# Side-chain edits in a minibinder against a Parcubacteria HMA domain-containing protein

The starting design is an 83-residue helical minibinder set against a largely helical surface of an HMA domain-containing protein from the Parcubacteria group.

Target sequence: MFTPINIILDKKKENPNFRIFNIQKKCIECEKIIFQELGIDKVKVLNIKNNIITVSCQNKTILNEIQLRKKTILNKIKTNKGYNIKNIKTV

Starting design: SYEERVERIKKDINETREQVEFIRSQVREGRVEDKEIYKESLRFQREVLEALRKEAIRMGLEELLKQVEELLKMIEELLKQLS

Structure prediction before any mutation:
Amino acid sequence: MFTPINIILDKKKENPNFRIFNIQKKCIECEKIIFQELGIDKVKVLNIKNNIITVSCQNKTILNEIQLRKKTILNKIKTNKGYNIKNIKTV
Amino acid sequence: SYEERVERIKKDINETREQVEFIRSQVREGRVEDKEIYKESLRFQREVLEALRKEAIRMGLEELLKQVEELLKMIEELLKQLS
Repeated sequence: MFTPINIILDKKKENPNFRIFNIQKKCIECEKIIFQELGIDKVKVLNIKNNIITVSCQNKTILNEIQLRKKTILNKIKTNKGYNIKNIKTV
Repeated sequence: SYEERVERIKKDINETREQVEFIRSQVREGRVEDKEIYKESLRFQREVLEALRKEAIRMGLEELLKQVEELLKMIEELLKQLS
């Protein structure tokens, strides 16, 4: 009976623009969680690939602080959004 | 079972609501840079909701039908704002 909805969801998996949207959404959500943890608004999550988020900031001290709090940040991402991020890569 | 179908419909509605409300928050915050990506997501969520509406009607799920119709209205408003 849910055959039409399942067909729609299968097409969703194959649509590159919808895939890009979901990655962008996850990046923005991770940025908000990092902001909640650090209180610093200048951090960008650039991408999520292979369950690794790539994070940038002009201030390298902030990047170091992100790595020091990595376990806390990853746990909050898992708890709040259910994303199983393995690691944070800083650039 | 009937109960499992109802719970599946509730889950699908909630997942769609999360996506639509996320888009609305980005529009309200002025953070939409690529309108076409958001519009394509909204069109997909509309497709999903139209299928869920048919199921809710057929199964007599009036409360869930109301939730679906509210989300469809929100999508049309967002698509107008992004046009």

Binder helix 1 lies across target F21, K25 and I28, and R31 in the following loop pairs with target E31. Helix 2 runs from target F21 past N17 and F18 to K12, L9, I8 and I5. All structures and effects on binding come from computational prediction, not from measurement. Each variant is compared with the parent sequence, the best design up to that point. Edits are always in the binder, and target residues are marked as such.

1. E18W+V48D changes a helix 1 glutamate near the like-charged target E29 and a helix 2 valine resting on target I5. The pair is predicted to impair binding severely, and the parent sequence stays. The model finds no reliable placement for the binder. Aspartate may be costly beside a hydrophobic patch, or tryptophan too bulky, but the two effects cannot be separated.

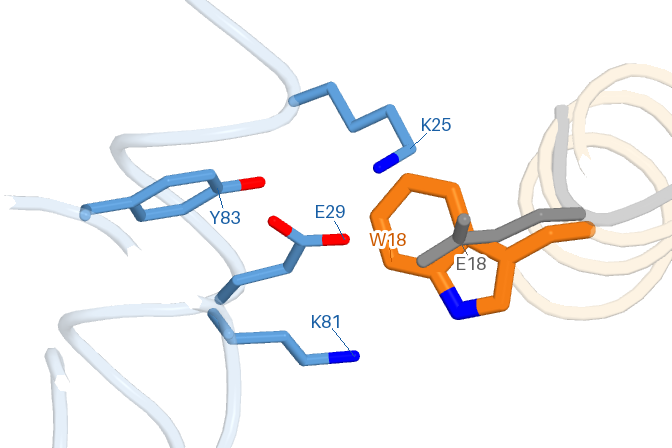
E18W laid onto the parent's pose near target K25, E29, K81 and Y83, with the old side chain gray, the new one orange and target residues blue. Only one of the repeated predictions is pictured each time, with dashes for its possible hydrogen bonds; a bond that most other predictions lack is treated as absent in the text.

2. Q26M replaces a helix 1 glutamine lying against target I28. All told, the variant is predicted to bind more strongly, and it becomes the parent sequence. Methionine touches the same isoleucine, and its flexible, nonpolar chain likely suits that partner better than an amide does.

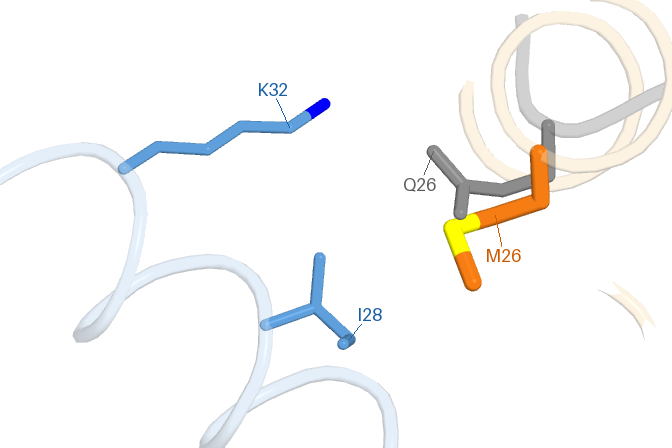
Q26M with target I28 and K32.

3. Q19T shortens a helix 1 residue that leans on target K25. The edit strengthens the modelled interaction and is carried forward. Threonine contacts target F21 instead, where its methyl group may add a compact contact with the aromatic ring.

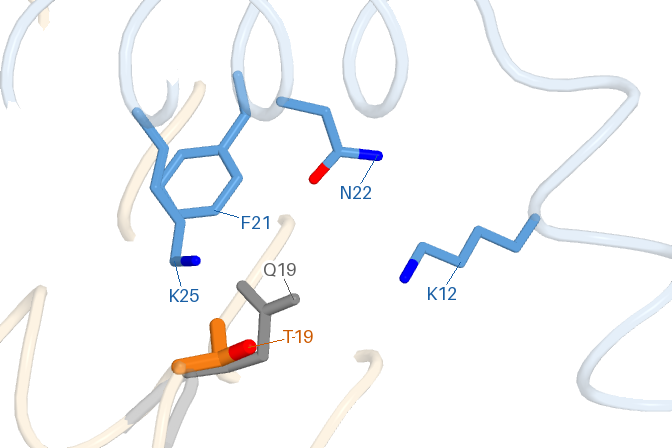
Q19T with target K12, F21, N22 and K25.

4. R31W replaces the loop arginine that forms a salt bridge with target E31. Predicted binding after the edit is greatly reduced, and the parent sequence is retained. No dependable complex emerges to show why, though a large aromatic ring may fit poorly at this charged edge of the site.

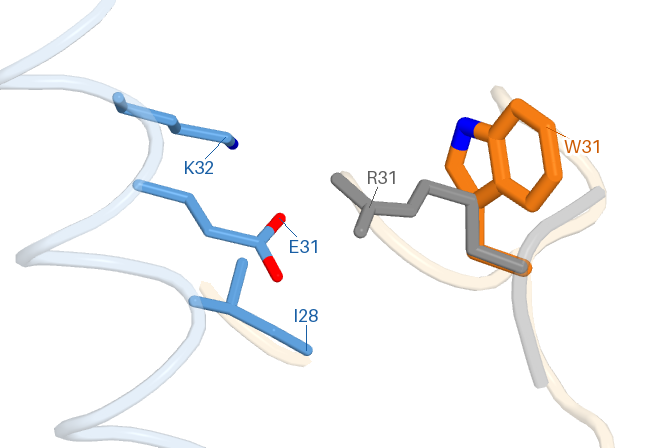
R31W laid onto the parent's pose, with target I28, E31 and K32.

5. E18D+I37L+S41A spans two helices. In the parent sequence, E18 pairs with target K81 while lying near target E29, I37 touches target N17 and F21, and S41 touches target F21. The combination is predicted to improve binding and becomes the parent sequence.

D18 adds a salt bridge to target K25, while L37 and A41 keep their predecessors' partners. Binder F22 now reaches target E29, and binder R31 sits near the like-charged target K32. The added charge pair and the removal of a hydroxyl beside an aromatic ring could both help, but no edit is isolated.

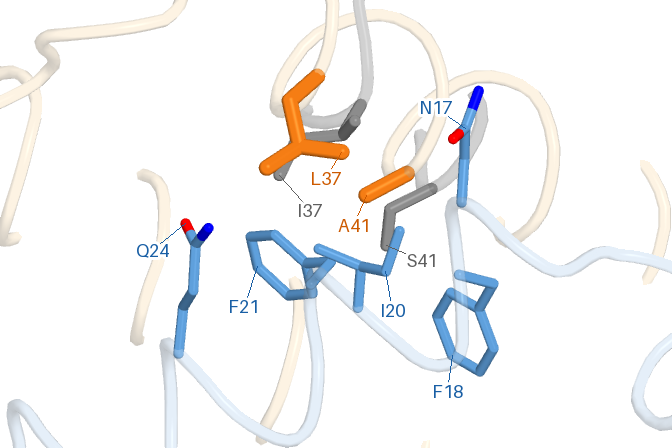
I37L and S41A with target N17, F18, I20, F21 and Q24.

6. F44V+Q45E alters neighbors on helix 2, where F44 rests on target K12 and F18, and Q45 only grazes target F18. Overall, this variant is expected to bind more strongly, and both edits are kept.

V44 retains both partners, while E45 lies against target F18 and forms a salt bridge with target K12. Binder L37 gains target I20, although binder E40 loses its hydrogen bond to target N17 and binder V48 loses target I8. The smaller valine may leave room for the glutamate–lysine pair, so the edits could be cooperating.

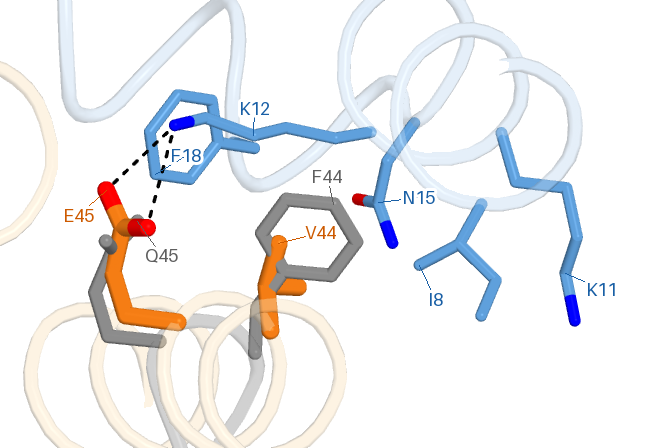
F44V and Q45E with target I8, K11, K12, N15 and F18.

7. K80S changes a helix 3 lysine with no persistent target contact. The edit leaves the computed interaction essentially alone and is not adopted. Serine makes no lasting contact either, as fits a position outside the interface.

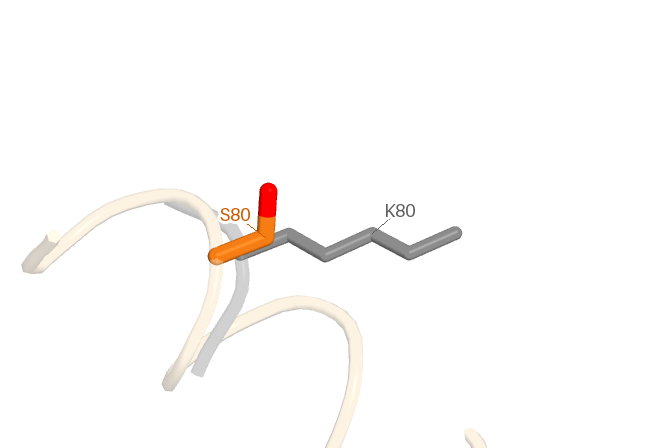
K80S, with no target residue close enough to be drawn.

8. M26F puts an aromatic ring in place of the methionine on target I28. Predicted binding falls sharply, so methionine stays. F26 still touches target I28, while binder Y38 gains a hydrogen bond to target Q24 and binder L37 loses target N17. These small changes do not explain so large a drop. One possibility is that a rigid ring cannot adapt to this surface as methionine can.

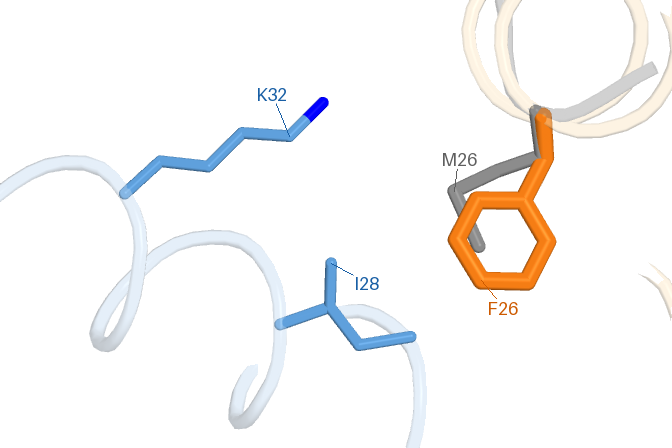
M26F with target I28 and K32.

9. F22D+E29Q+E40Q changes three contacts. Binder F22 spans target F21, K25, I28 and E29, binder E29 pairs with target K32, and binder E40 brushes target N15 and N17. The set is expected to impair binding heavily and is discarded. The binder no longer has a well-defined position. Exchanging a broad aromatic contact for a charge is a plausible cause, though a salt bridge is removed at the same time.

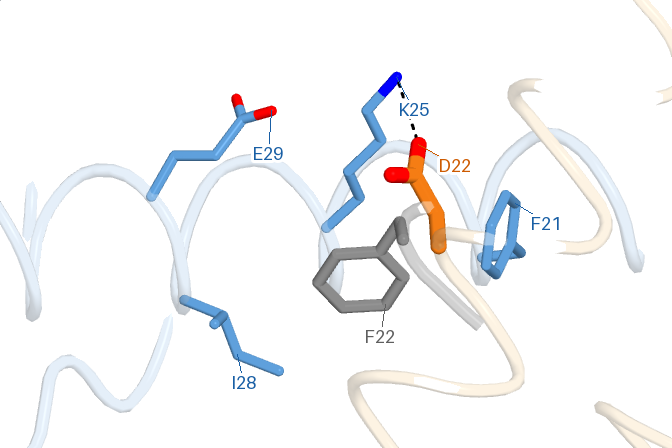
F22D with target F21, K25, I28 and E29.

10. F22L+M26Q replaces the same phenylalanine with leucine and restores the original glutamine against target I28. Taken together, the variant is predicted to bind far more weakly, and the parent sequence stands. Again the model cannot place the binder with confidence. Because the starting design accommodates Q26, suspicion falls on leucine covering less surface than phenylalanine, although the reversion probably contributes.

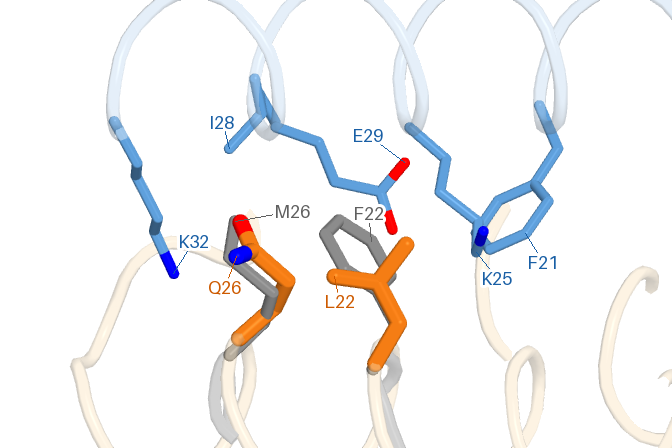
F22L and M26Q laid onto the parent's pose, with target F21, K25, I28, E29 and K32.

11. T16E+F22Q+A41V edits a helix 1 threonine that skims target K12, the phenylalanine over target F21, K25, I28 and E29, and the alanine on target F18 and F21. The set greatly weakens the modelled interaction and is not kept.

The binder shifts on the target. E16 pairs with target K12 and V41 adds target N17, but Q22 holds only target K25, and binder D18 loses its salt bridge to that lysine. The new contacts seem not to compensate for the lost ring, and the extra bulk of valine may also displace helix 2.

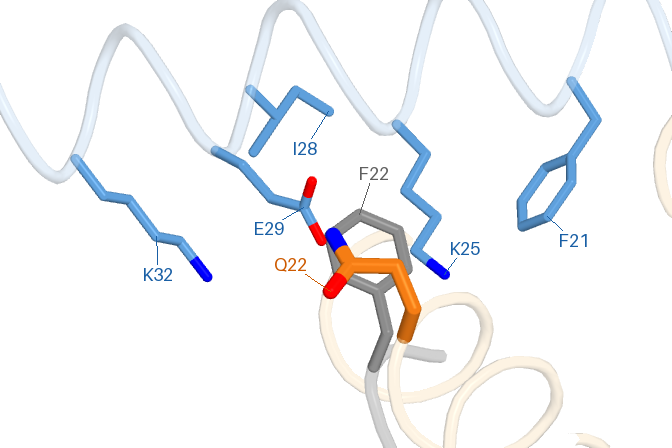
F22Q with target F21, K25, I28, E29 and K32.

12. R31Q neutralizes the loop arginine, which in this parent sequence lies near target K32. Computed binding is about unchanged, and arginine remains. Glutamine removes the like-charge pairing but makes no stable contact of its own. The arginine therefore seems dispensable here, which suggests that the result for R31W owes more to the added ring than to the lost charge.

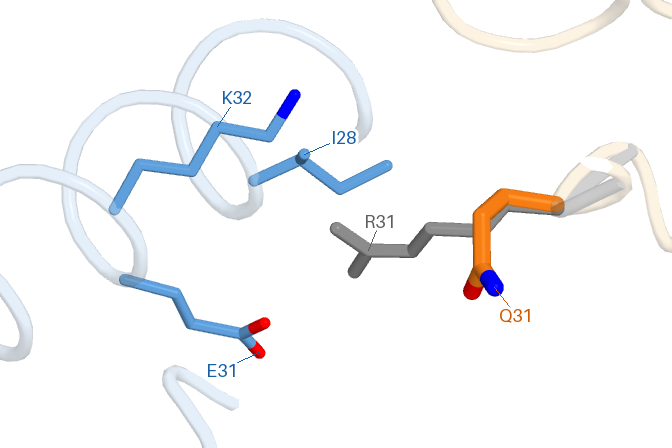
R31Q with target I28, E31 and K32.

13. R31D+A51M+L52I reverses the loop charge near target K32 and alters two helix 2 residues. A51 lightly touches target I5 and I8, and L52 rests on target I5. The combination is predicted to impair binding substantially and is dropped.

D31 finds no steady partner. M51 settles against target I5 and I8, I52 keeps target I5, and binder D12 gains target L9. However, binder E47 loses both its contact with target I8 and its salt bridge to target K11. The larger methionine may prop this end of the helix away, though any of the edits could be responsible.

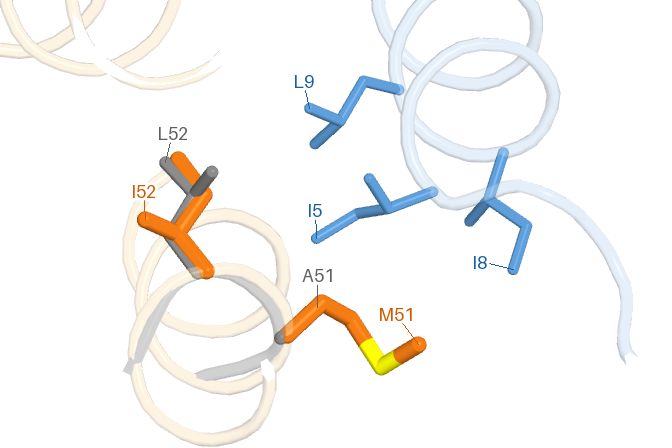
A51M and L52I with target I5, I8 and L9, the parent binder laid onto the new pose.

14. E36K reverses a charge on helix 2, at a position with no regular target contact. On balance, the variant is expected to bind no differently, and it is not carried forward. K36 also has no steady partner, which likely explains the indifference. Binder V48 regains target I8 without evident benefit.

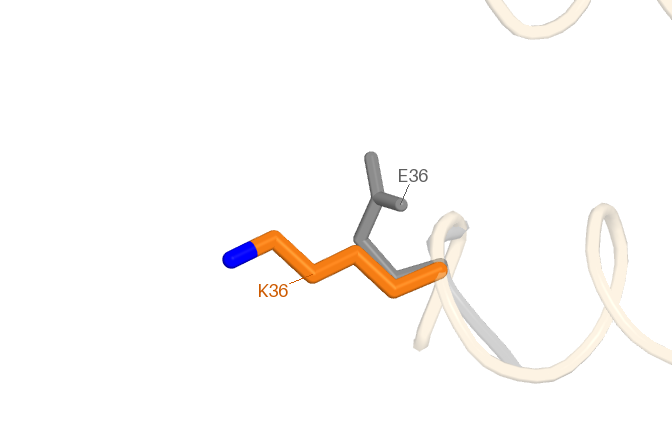
E36K, with no target residue near enough to be drawn.

15. D18K+F22K+R31M replaces the aspartate that pairs with target K25 near target E29, the phenylalanine beside it, and the arginine near target K32. The set weakens the predicted interaction drastically, and the parent sequence is kept. No credible binding geometry is found. Two new lysines near target K25 could repel it, and the aromatic contact is gone as well.

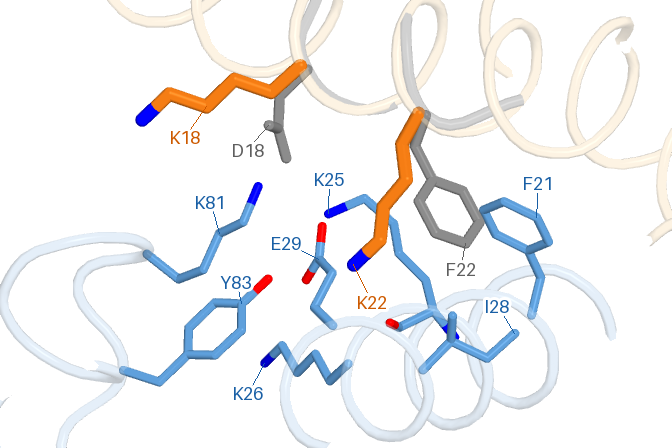
F22K and D18K laid onto the parent's pose, with target F21, K25, K26, I28, E29, K81 and Y83.

16. D12I+K80S combines the helix 3 edit with the replacement of a helix 1 aspartate in marginal contact with target I5 and L9. Modelled binding after the pair is much the same, and neither edit is adopted. I12 lies against target L9, binder V48 picks up target I8, and S80 remains out of contact. Since K80S alone is neutral, extra hydrophobic contact at position 12 appears to add little.

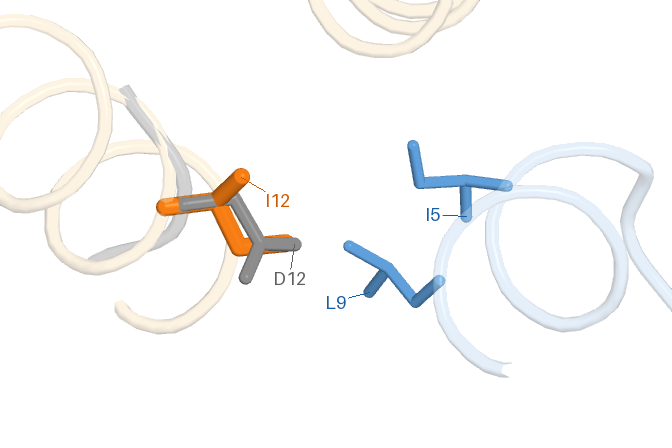
D12I with target I5 and L9.

The best design overall is variant 6, which carries E18D+Q19T+Q26M+I37L+S41A+F44V+Q45E. It is predicted to bind far better than the starting design, with a confidently modelled interface.

Final design: SYEERVERIKKDINETRDTVEFIRSMVREGRVEDKELYKEALRVEREVLEALRKEAIRMGLEELLKQVEELLKMIEELLKQLS

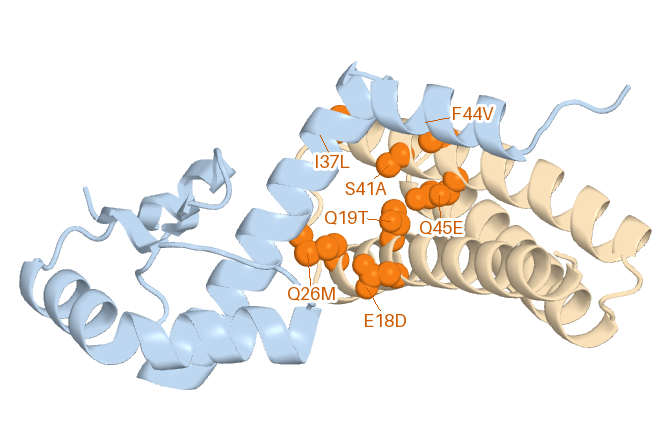
The final complex, with the target pale blue, the binder pale orange and side chains that differ from the start as orange spheres.

The predictions favor a binder that encloses target F21 with nonpolar surface, supplied by T19, F22, I23, L37, Y38 and A41. Phenylalanine at binder position 22, which also reaches target K25, I28 and E29, looks central. Every variant lacking it fares far worse, although each carries other edits too. Against target I28, position 26 does best with flexible methionine, ahead of glutamine or phenylalanine. Along helix 2, the favored design sets compact A41 and V44 against target F18, and aliphatic V48 and L52 against target L9 and I5.

Around this core, the predictions favor acidic residues facing the target's lysines: binder D18 with target K25, binder E29 with target K32, binder E45 with target K12 and binder E47 with target K11. They argue against large aromatic rings at binder positions 26 and 31. Less certainly, because the evidence comes from combined edits, they disfavor charge at 22 or 48, lysine or tryptophan at 18, and added bulk at 41 or 51. The edits tried at positions 12, 36 and 80 offer no predicted gain.